Substitutions in a minibinder against an HTH HARE-type domain

A tryptophan projecting from a helix marked the binding site on the target, an HTH HARE-type domain-containing protein from the Bacteroidota/Chlorobiota group. All structures and binding outcomes described here were computed predictions, and none was measured in an experiment.

Target sequence: MPPKIQLQHPLGKKAISMEKDKYETLKNAVLNFLMAKGESTHTEILQSITEDFKKNKVKFAGSVEWHLEWIKLDMEAKKEIKRIGKSPIKFTML

Starting binder, 88 residues: NRELLREILEDIMLIMAELGLNDGSPEAIAAVGDDVPEKTVIRRIRRPLRRLLRIIRRRGGRVSSKTRRRFYAARRRFINNFGDNDDD

A model of the two together, with the target as the first chain:
Amino acid sequence: MPPKIQLQHPLGKKAISMEKDKYETLKNAVLNFLMAKGESTHTEILQSITEDFKKNKVKFAGSVEWHLEWIKLDMEAKKEIKRIGKSPIKFTML
Amino acid sequence: NRELLREILEDIMLIMAELGLNDGSPEAIAAVGDDVPEKTVIRRIRRPLRRLLRIIRRRGGRVSSKTRRRFYAARRRFINNFGDNDDD
């Protein structure tokens, strides 16, 4: 059985578990993108990661966007990123 | 409306995980951010709600009471605010 990581929700709600490899792959991609680009919207993050996975022939099982949503919630709970603004909301490194 | 849609989406994603449905499956829904048009978000949430309804009905008693309650609560909130779909 592949190892899983229990994610956190910033409001203390129940969160999903994710396979460790998926978690690390996506979290590293989010960190790298935000370090290079600064504050970004969900769509900007998703588009960059999707293109990077395609370009580098990364095999990611399942929906990237599905997992990205939970990765962002987990990183918010862990105080690694934060939401700023509205319409649209952007994410930036802490 | 966007905060409600986001809450419903989070519930759907949790329900799918509890049912074992989003582990590399093509049935995974796309999550959406605030920079997507609201009508697009509504459509993207309606589709997995339809799919989950069929799955939960098919599985019957094999779905835990907690997961069933979470699903029907999320579905009720969605329909009350954004309308029913044309499912049978």

That tryptophan, Trp66, lay against Met13 and Met16 of the binder's first helix and Ile29 of its second. Nearby, the target offered the hydrophobic Ile16, Trp70 and Leu73 and the acidic Glu65 and Glu69. Each variant was made from and compared with the working design, the best sequence up to that point.

Changing binder Asn22 to Glu in a loop and Gly33 to His in the second helix was predicted to improve binding greatly. Asn22 had only grazed target Trp66 and His67, whereas Glu22 rested against Trp66. His33 supplied a side chain where there had been none, meeting target His42 and hydrogen bonding to Glu69. Neither substitution could be credited alone, and both were kept.

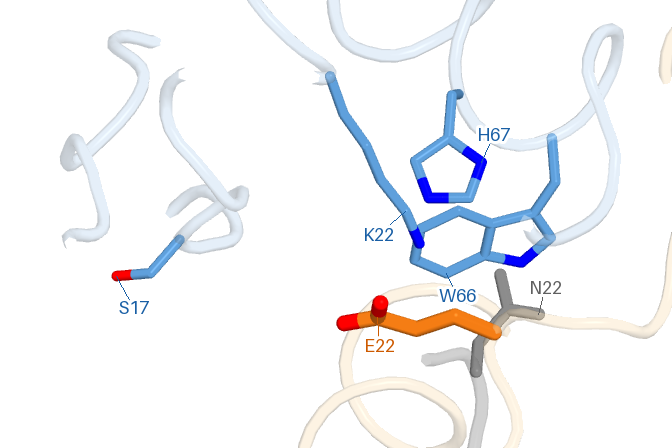
Asn22 to Glu, with the old side chain in gray, the new one in orange, and target Lys22, Trp66 and His67 in blue. Dashes in these pictures mark polar contacts in a single prediction; the description keeps to bonds found in a majority of the models.

Ala17 to Ser, in the binder's first helix, was predicted to be advantageous and was carried forward. Both residues sat against target Ile16 and Trp66, so the contacts did not explain the benefit of the added hydroxyl.

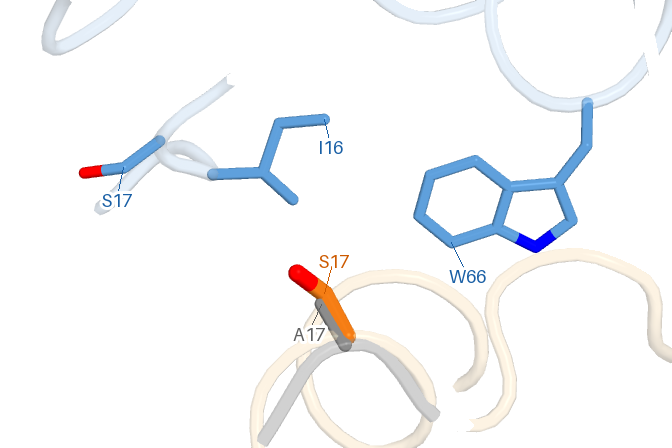
Binder Ala17 to Ser beside target Ile16, Ser17 and Trp66.

Ile29 to Ala, in the second helix, was predicted to impair binding severely. Isoleucine had covered target Glu65, Trp66 and Glu69, but alanine no longer reached Glu69. A methyl group was probably too small to fill the space against this target helix, and Ile29 stayed.

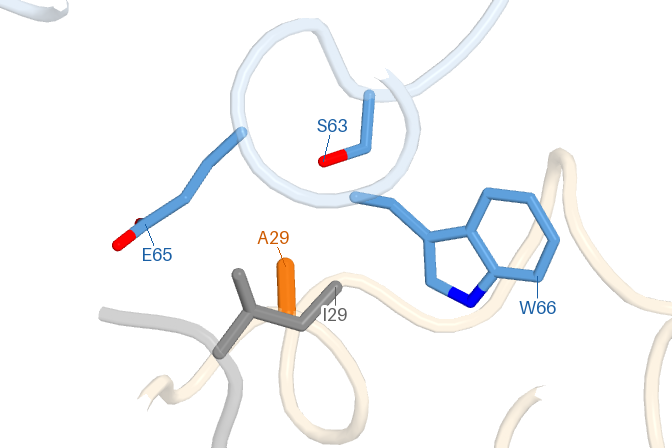
Ile29 to Ala near target Ser63, Glu65 and Trp66, with the old binder laid onto the new pose.

In the first helix, Glu10 to Gln was predicted to be tolerated without benefit and was not adopted. Glutamine preserved the hydrogen bond to target His9 and the packing against Trp70 and Leu73, suggesting that these contacts did not need a negative charge.

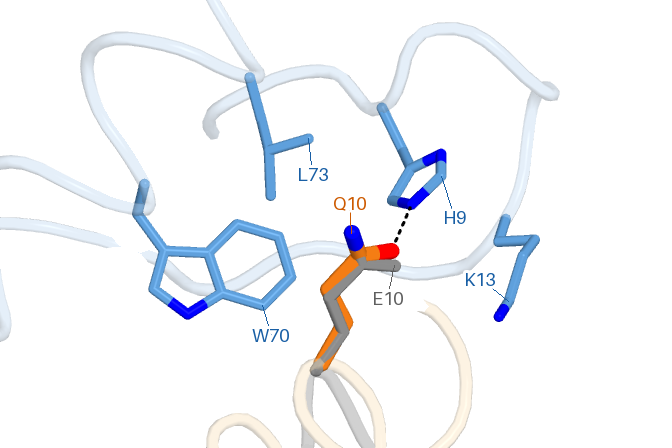
Glu10 to Gln among target His9, Lys13, Trp70 and Leu73.

Pro26 to Asp, in the second helix, was predicted to improve binding. Proline had scarcely reached target Glu65, while aspartate lay against it and hydrogen bonded to Ser63. Binder Glu22 also gained a salt bridge to target Lys22 and a hydrogen bond between its backbone and that of Ser63. These gains apparently outweighed the cost of placing an acid beside Glu65, and Asp26 joined the working design.

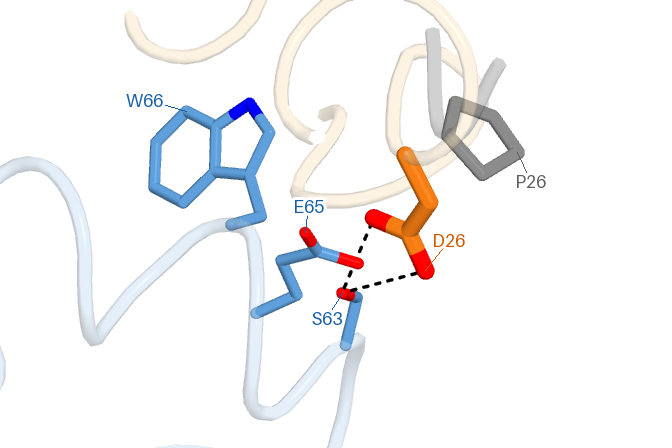
Pro26 to Asp with target Ser63, Glu65 and Trp66.

Predicted binding was essentially unchanged by Glu7 to Ser in the first helix. Serine turned a marginal contact with target Lys13 into a hydrogen bond, and binder Glu10 formed a salt bridge with the same lysine. Such bonds to a flexible side chain may have gained little over contact with water. Glu7 was retained.

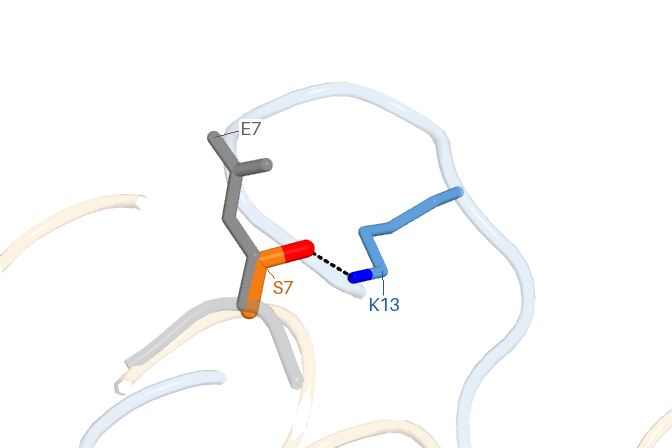
Glu7 to Ser next to target Lys13.

A variant pairing Glu10 to Gly with Ile29 to Glu was predicted to be highly damaging and was discarded. It could not be placed reliably on the target, so its contacts were unknown. Glycine removed the side chain that had met target His9, Trp70 and Leu73 and may have loosened the first helix, while Glu29 would have put an acid between target Glu65 and Glu69. Either could have been responsible.

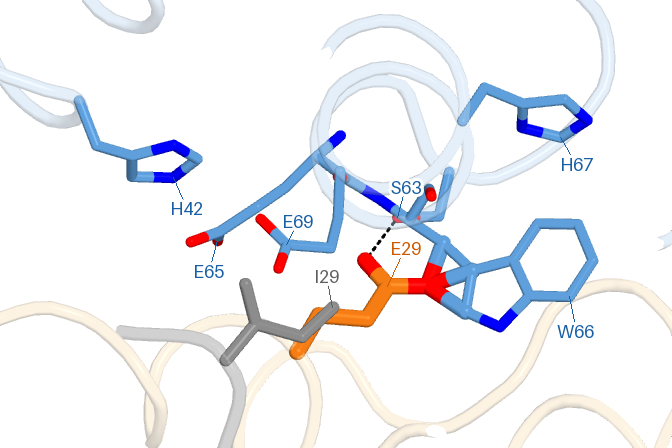
Ile29 to Glu with target His42, Glu65, Trp66 and Glu69.

Together, Met16 to Gln, His33 to Tyr and Asp34 to Thr were predicted to be advantageous. In the first helix, Gln16 exchanged methionine's packing against target Trp66 for a hydrogen bond to it. Tyr33 kept histidine's contacts with target His42, Glu69, Lys72 and Phe91, and its longer side chain also reached Ile89 and hydrogen bonded to Arg83. Binder loop position 34 still only brushed target Thr43, and Ile29 lost contact with Trp66. All three substitutions were kept, although their separate contributions were unresolved.

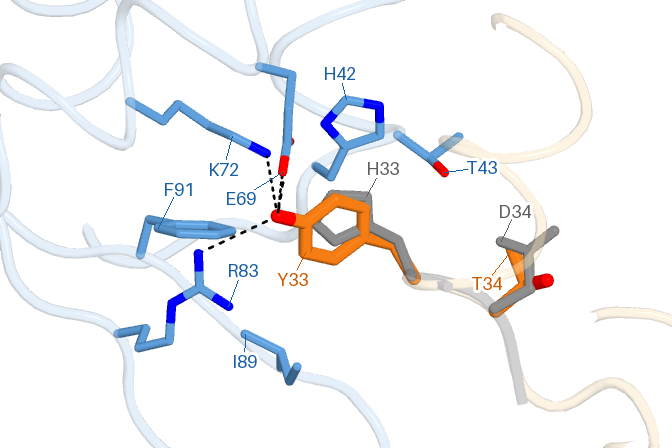
His33 to Tyr and Asp34 to Thr with target His42, Thr43, Glu69, Lys72, Arg83, Ile89 and Phe91.

Asp26 to Ala was predicted to impair binding and was rejected. Alanine could not make the side-chain hydrogen bond to target Ser63, and the backbone bond from binder Glu22 to Ser63 disappeared too. Since proline had also fared worse here, aspartate probably helped to secure the neighboring binder loop against the target.

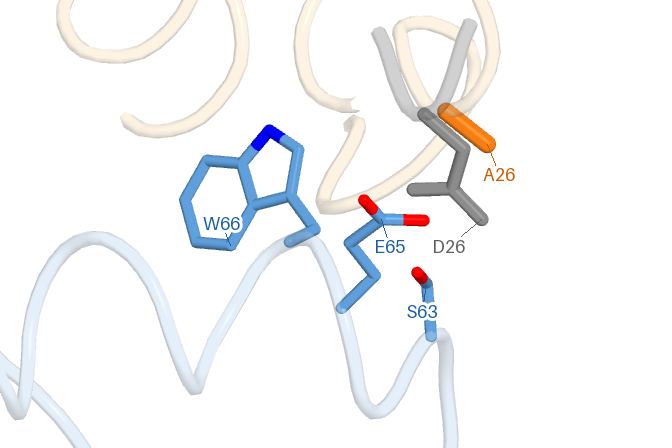
Asp26 to Ala beside target Ser63, Glu65 and Trp66.

Combining Glu7 to Ile, Gln16 to Val and Tyr33 to Arg was predicted to impair binding heavily, and the working design stood. No dependable model of the complex emerged. Valine suits helices poorly and could not reproduce the hydrogen bond to target Trp66, and arginine would have brought positive charge toward target Lys72 and Arg83, but the cause remained uncertain.

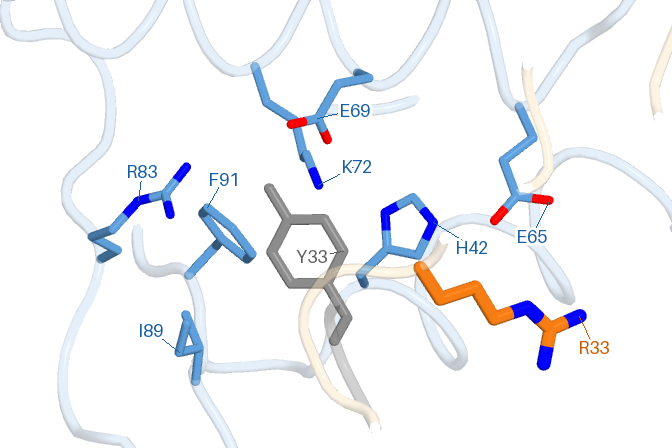
Tyr33 to Arg near target Glu69, Lys72 and Arg83, with the variant laid onto the earlier design's pose.

On its own, Tyr33 to Phe was predicted to be tolerated, with no gain to displace tyrosine. The ring still lay against target His42, Glu69, Ile89 and Phe91, although the hydrogen bonds to Glu69, Lys72 and Arg83 were gone. The hydroxyl therefore seemed to add little while the ring's packing was intact.

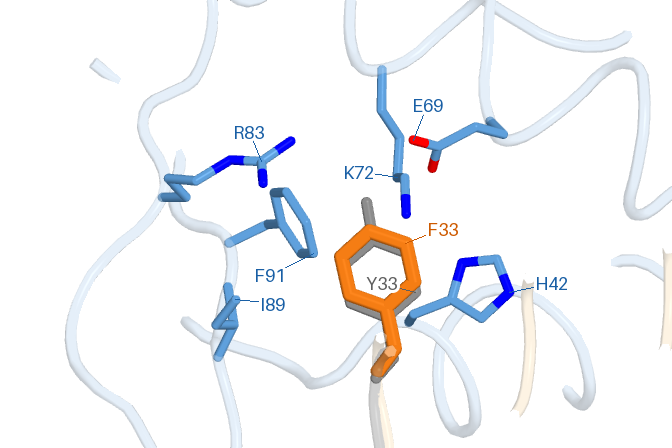
Tyr33 to Phe among target His42, Glu69, Ile89 and Phe91.

Binder Ser17 to Met with Tyr33 to Asn was predicted to leave binding about the same, and neither was kept. Met17 held on to target Ile16 and Trp66 and also reached the target's own Ser17. Asn33 gave up target Arg83, Ile89 and Phe91 but still met His42 and hydrogen bonded to Glu69 and Lys72. Both substitutions may have been neutral, or one may have offset the other.

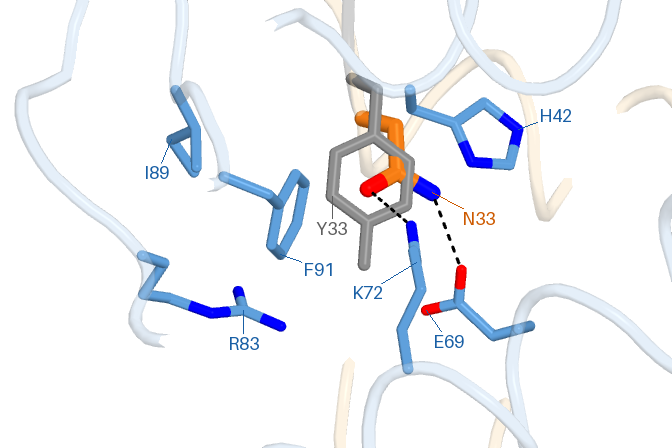
Tyr33 to Asn with target His42, Glu69, Lys72 and Arg83.

Glu10 to Asp was predicted to be neutral and was not taken forward. The shorter acid kept the hydrogen bond to target His9 and packed against that residue instead of Trp70 and Leu73, while lying near the like-charged Glu69. As with glutamine, preserving the His9 bond may have been enough.

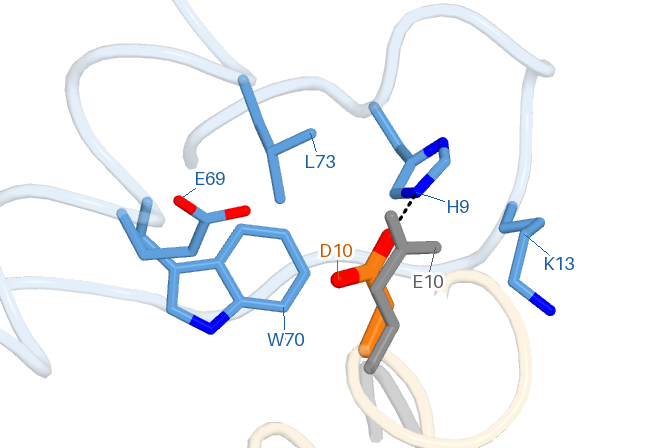
Glu10 to Asp near target His9, Glu69, Trp70 and Leu73.

In the binder's fourth helix, Arg70 to Glu was predicted to be severely damaging, so arginine stayed. It had made only glancing contact with target Lys14, and glutamate found no lasting partner despite its complementary charge. Elsewhere, binder Glu10 lost target Leu73 and binder Leu14 gained Trp70, but these small shifts did not explain so large an effect.

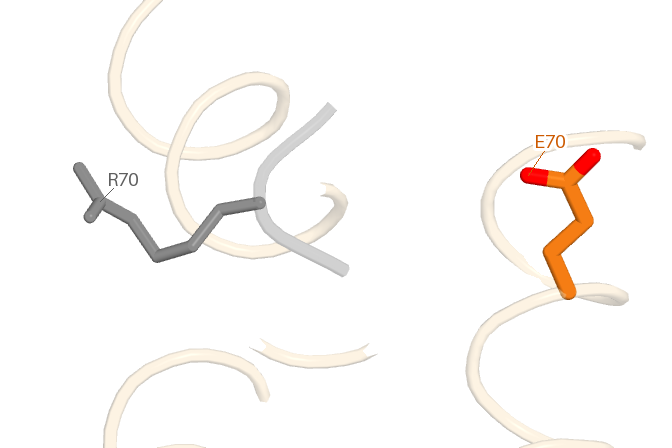
Arg70 to Glu, with the old binder laid onto the new pose and no target residue close enough to be drawn.

Glu18 to Gln, in the first helix, made little difference to predicted binding and was not retained. Glu18 had formed a salt bridge with target Lys14 in the starting design but now hardly reached it, so there was probably little to lose when glutamine made no stable contact.

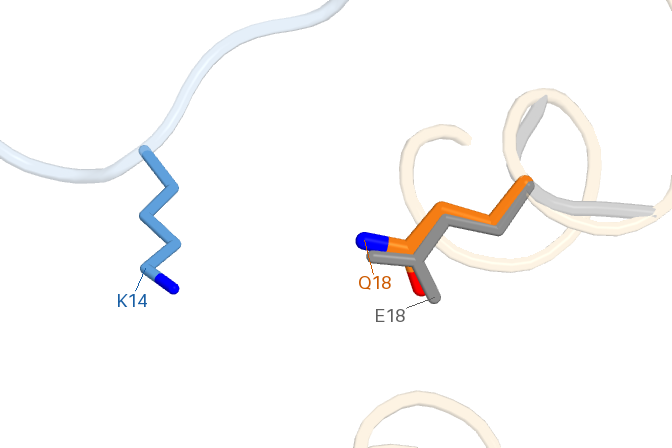
Glu18 to Gln beside target Lys14.

The variant carrying Gln16 to Glu, Glu22 to Asp and Ile29 to Trp was predicted to impair binding sharply and was set aside. Glu16 still hydrogen bonded to target Trp66. Asp22 kept the salt bridge to target Lys22 but lost the backbone bond to Ser63, and Trp29 met target Glu69 but no longer Glu65. A shifted loop or an oversized residue at position 29 could have contributed, though no single cause was isolated.

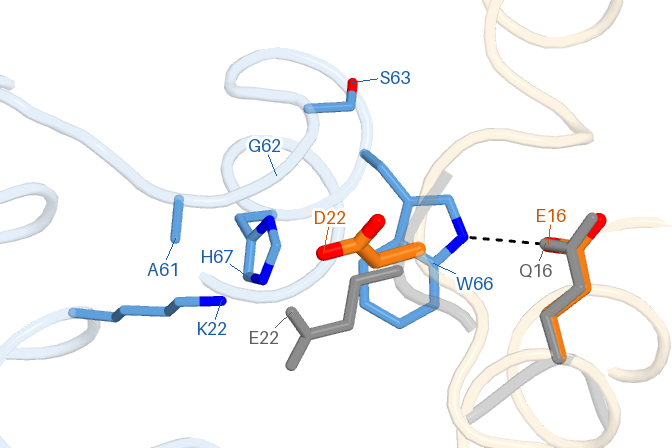
Glu22 to Asp and Gln16 to Glu with target Lys22, Ser63, Trp66 and His67.

Glu10 to Asp, Ala30 to Gly and Tyr33 to Arg were jointly predicted to be very damaging and were dropped. Asp10 still bonded to target His9. In the second helix, Gly30 lost alanine's backbone hydrogen bond to target Glu65, and Arg33 replaced tyrosine's broad contacts with a salt bridge to Glu69. Because Asp10 had been tolerated alone, glycine's flexibility, the arginine or both were the likelier causes.

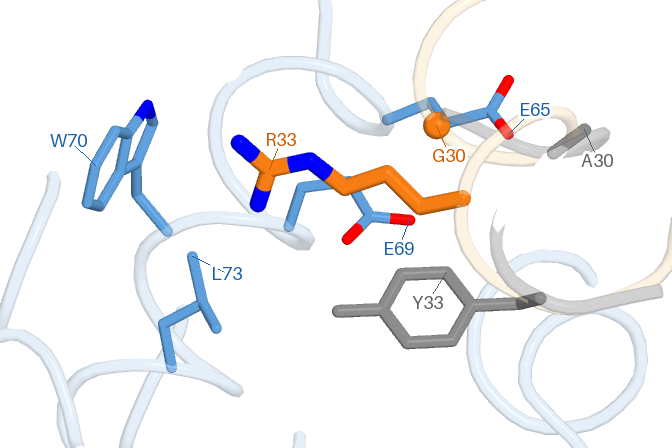
Tyr33 to Arg and Ala30 to Gly with target Glu65, Glu69, Trp70 and Leu73, with the old binder laid onto the new pose.

The best design overall differed from the start by Gln16, Ser17, Glu22, Asp26, Tyr33 and Thr34. It was predicted to bind far better, through a confidently modelled interface.

Final sequence: NRELLREILEDIMLIQSELGLEDGSDEAIAAVYTDVPEKTVIRRIRRPLRRLLRIIRRRGGRVSSKTRRRFYAARRRFINNFGDNDDD

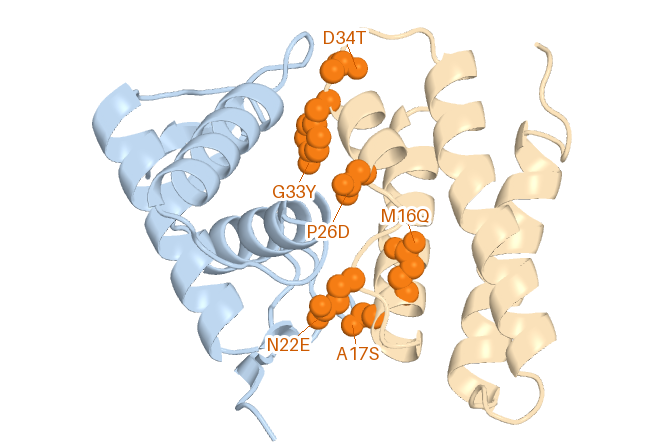
The final complex, with the target in pale blue, the binder in pale orange and the side chains that differ from the start as orange spheres.

The predictions favored a binder whose first helix laid the hydrophobic Met13 and Leu14 over target Trp66, Trp70 and Ile16, with Gln16 and Ser17 beside Trp66 and a hydrogen-bonding partner for target His9 at position 10, whether Glu, Gln or Asp. They also favored binder Glu22 and Asp26 around target Lys22 and Ser63, a medium-sized hydrophobic residue such as Ile at position 29, and Tyr or Phe at position 33 against target His42, Ile89 and Phe91, although Asn served alongside Met17. They disfavored alanine at binder position 26 or 29 and glutamate at position 70. Glycine at 10 or 30, Glu or Trp at 29 and Arg at 33 also looked worth avoiding, with less certainty because each appeared only with other substitutions.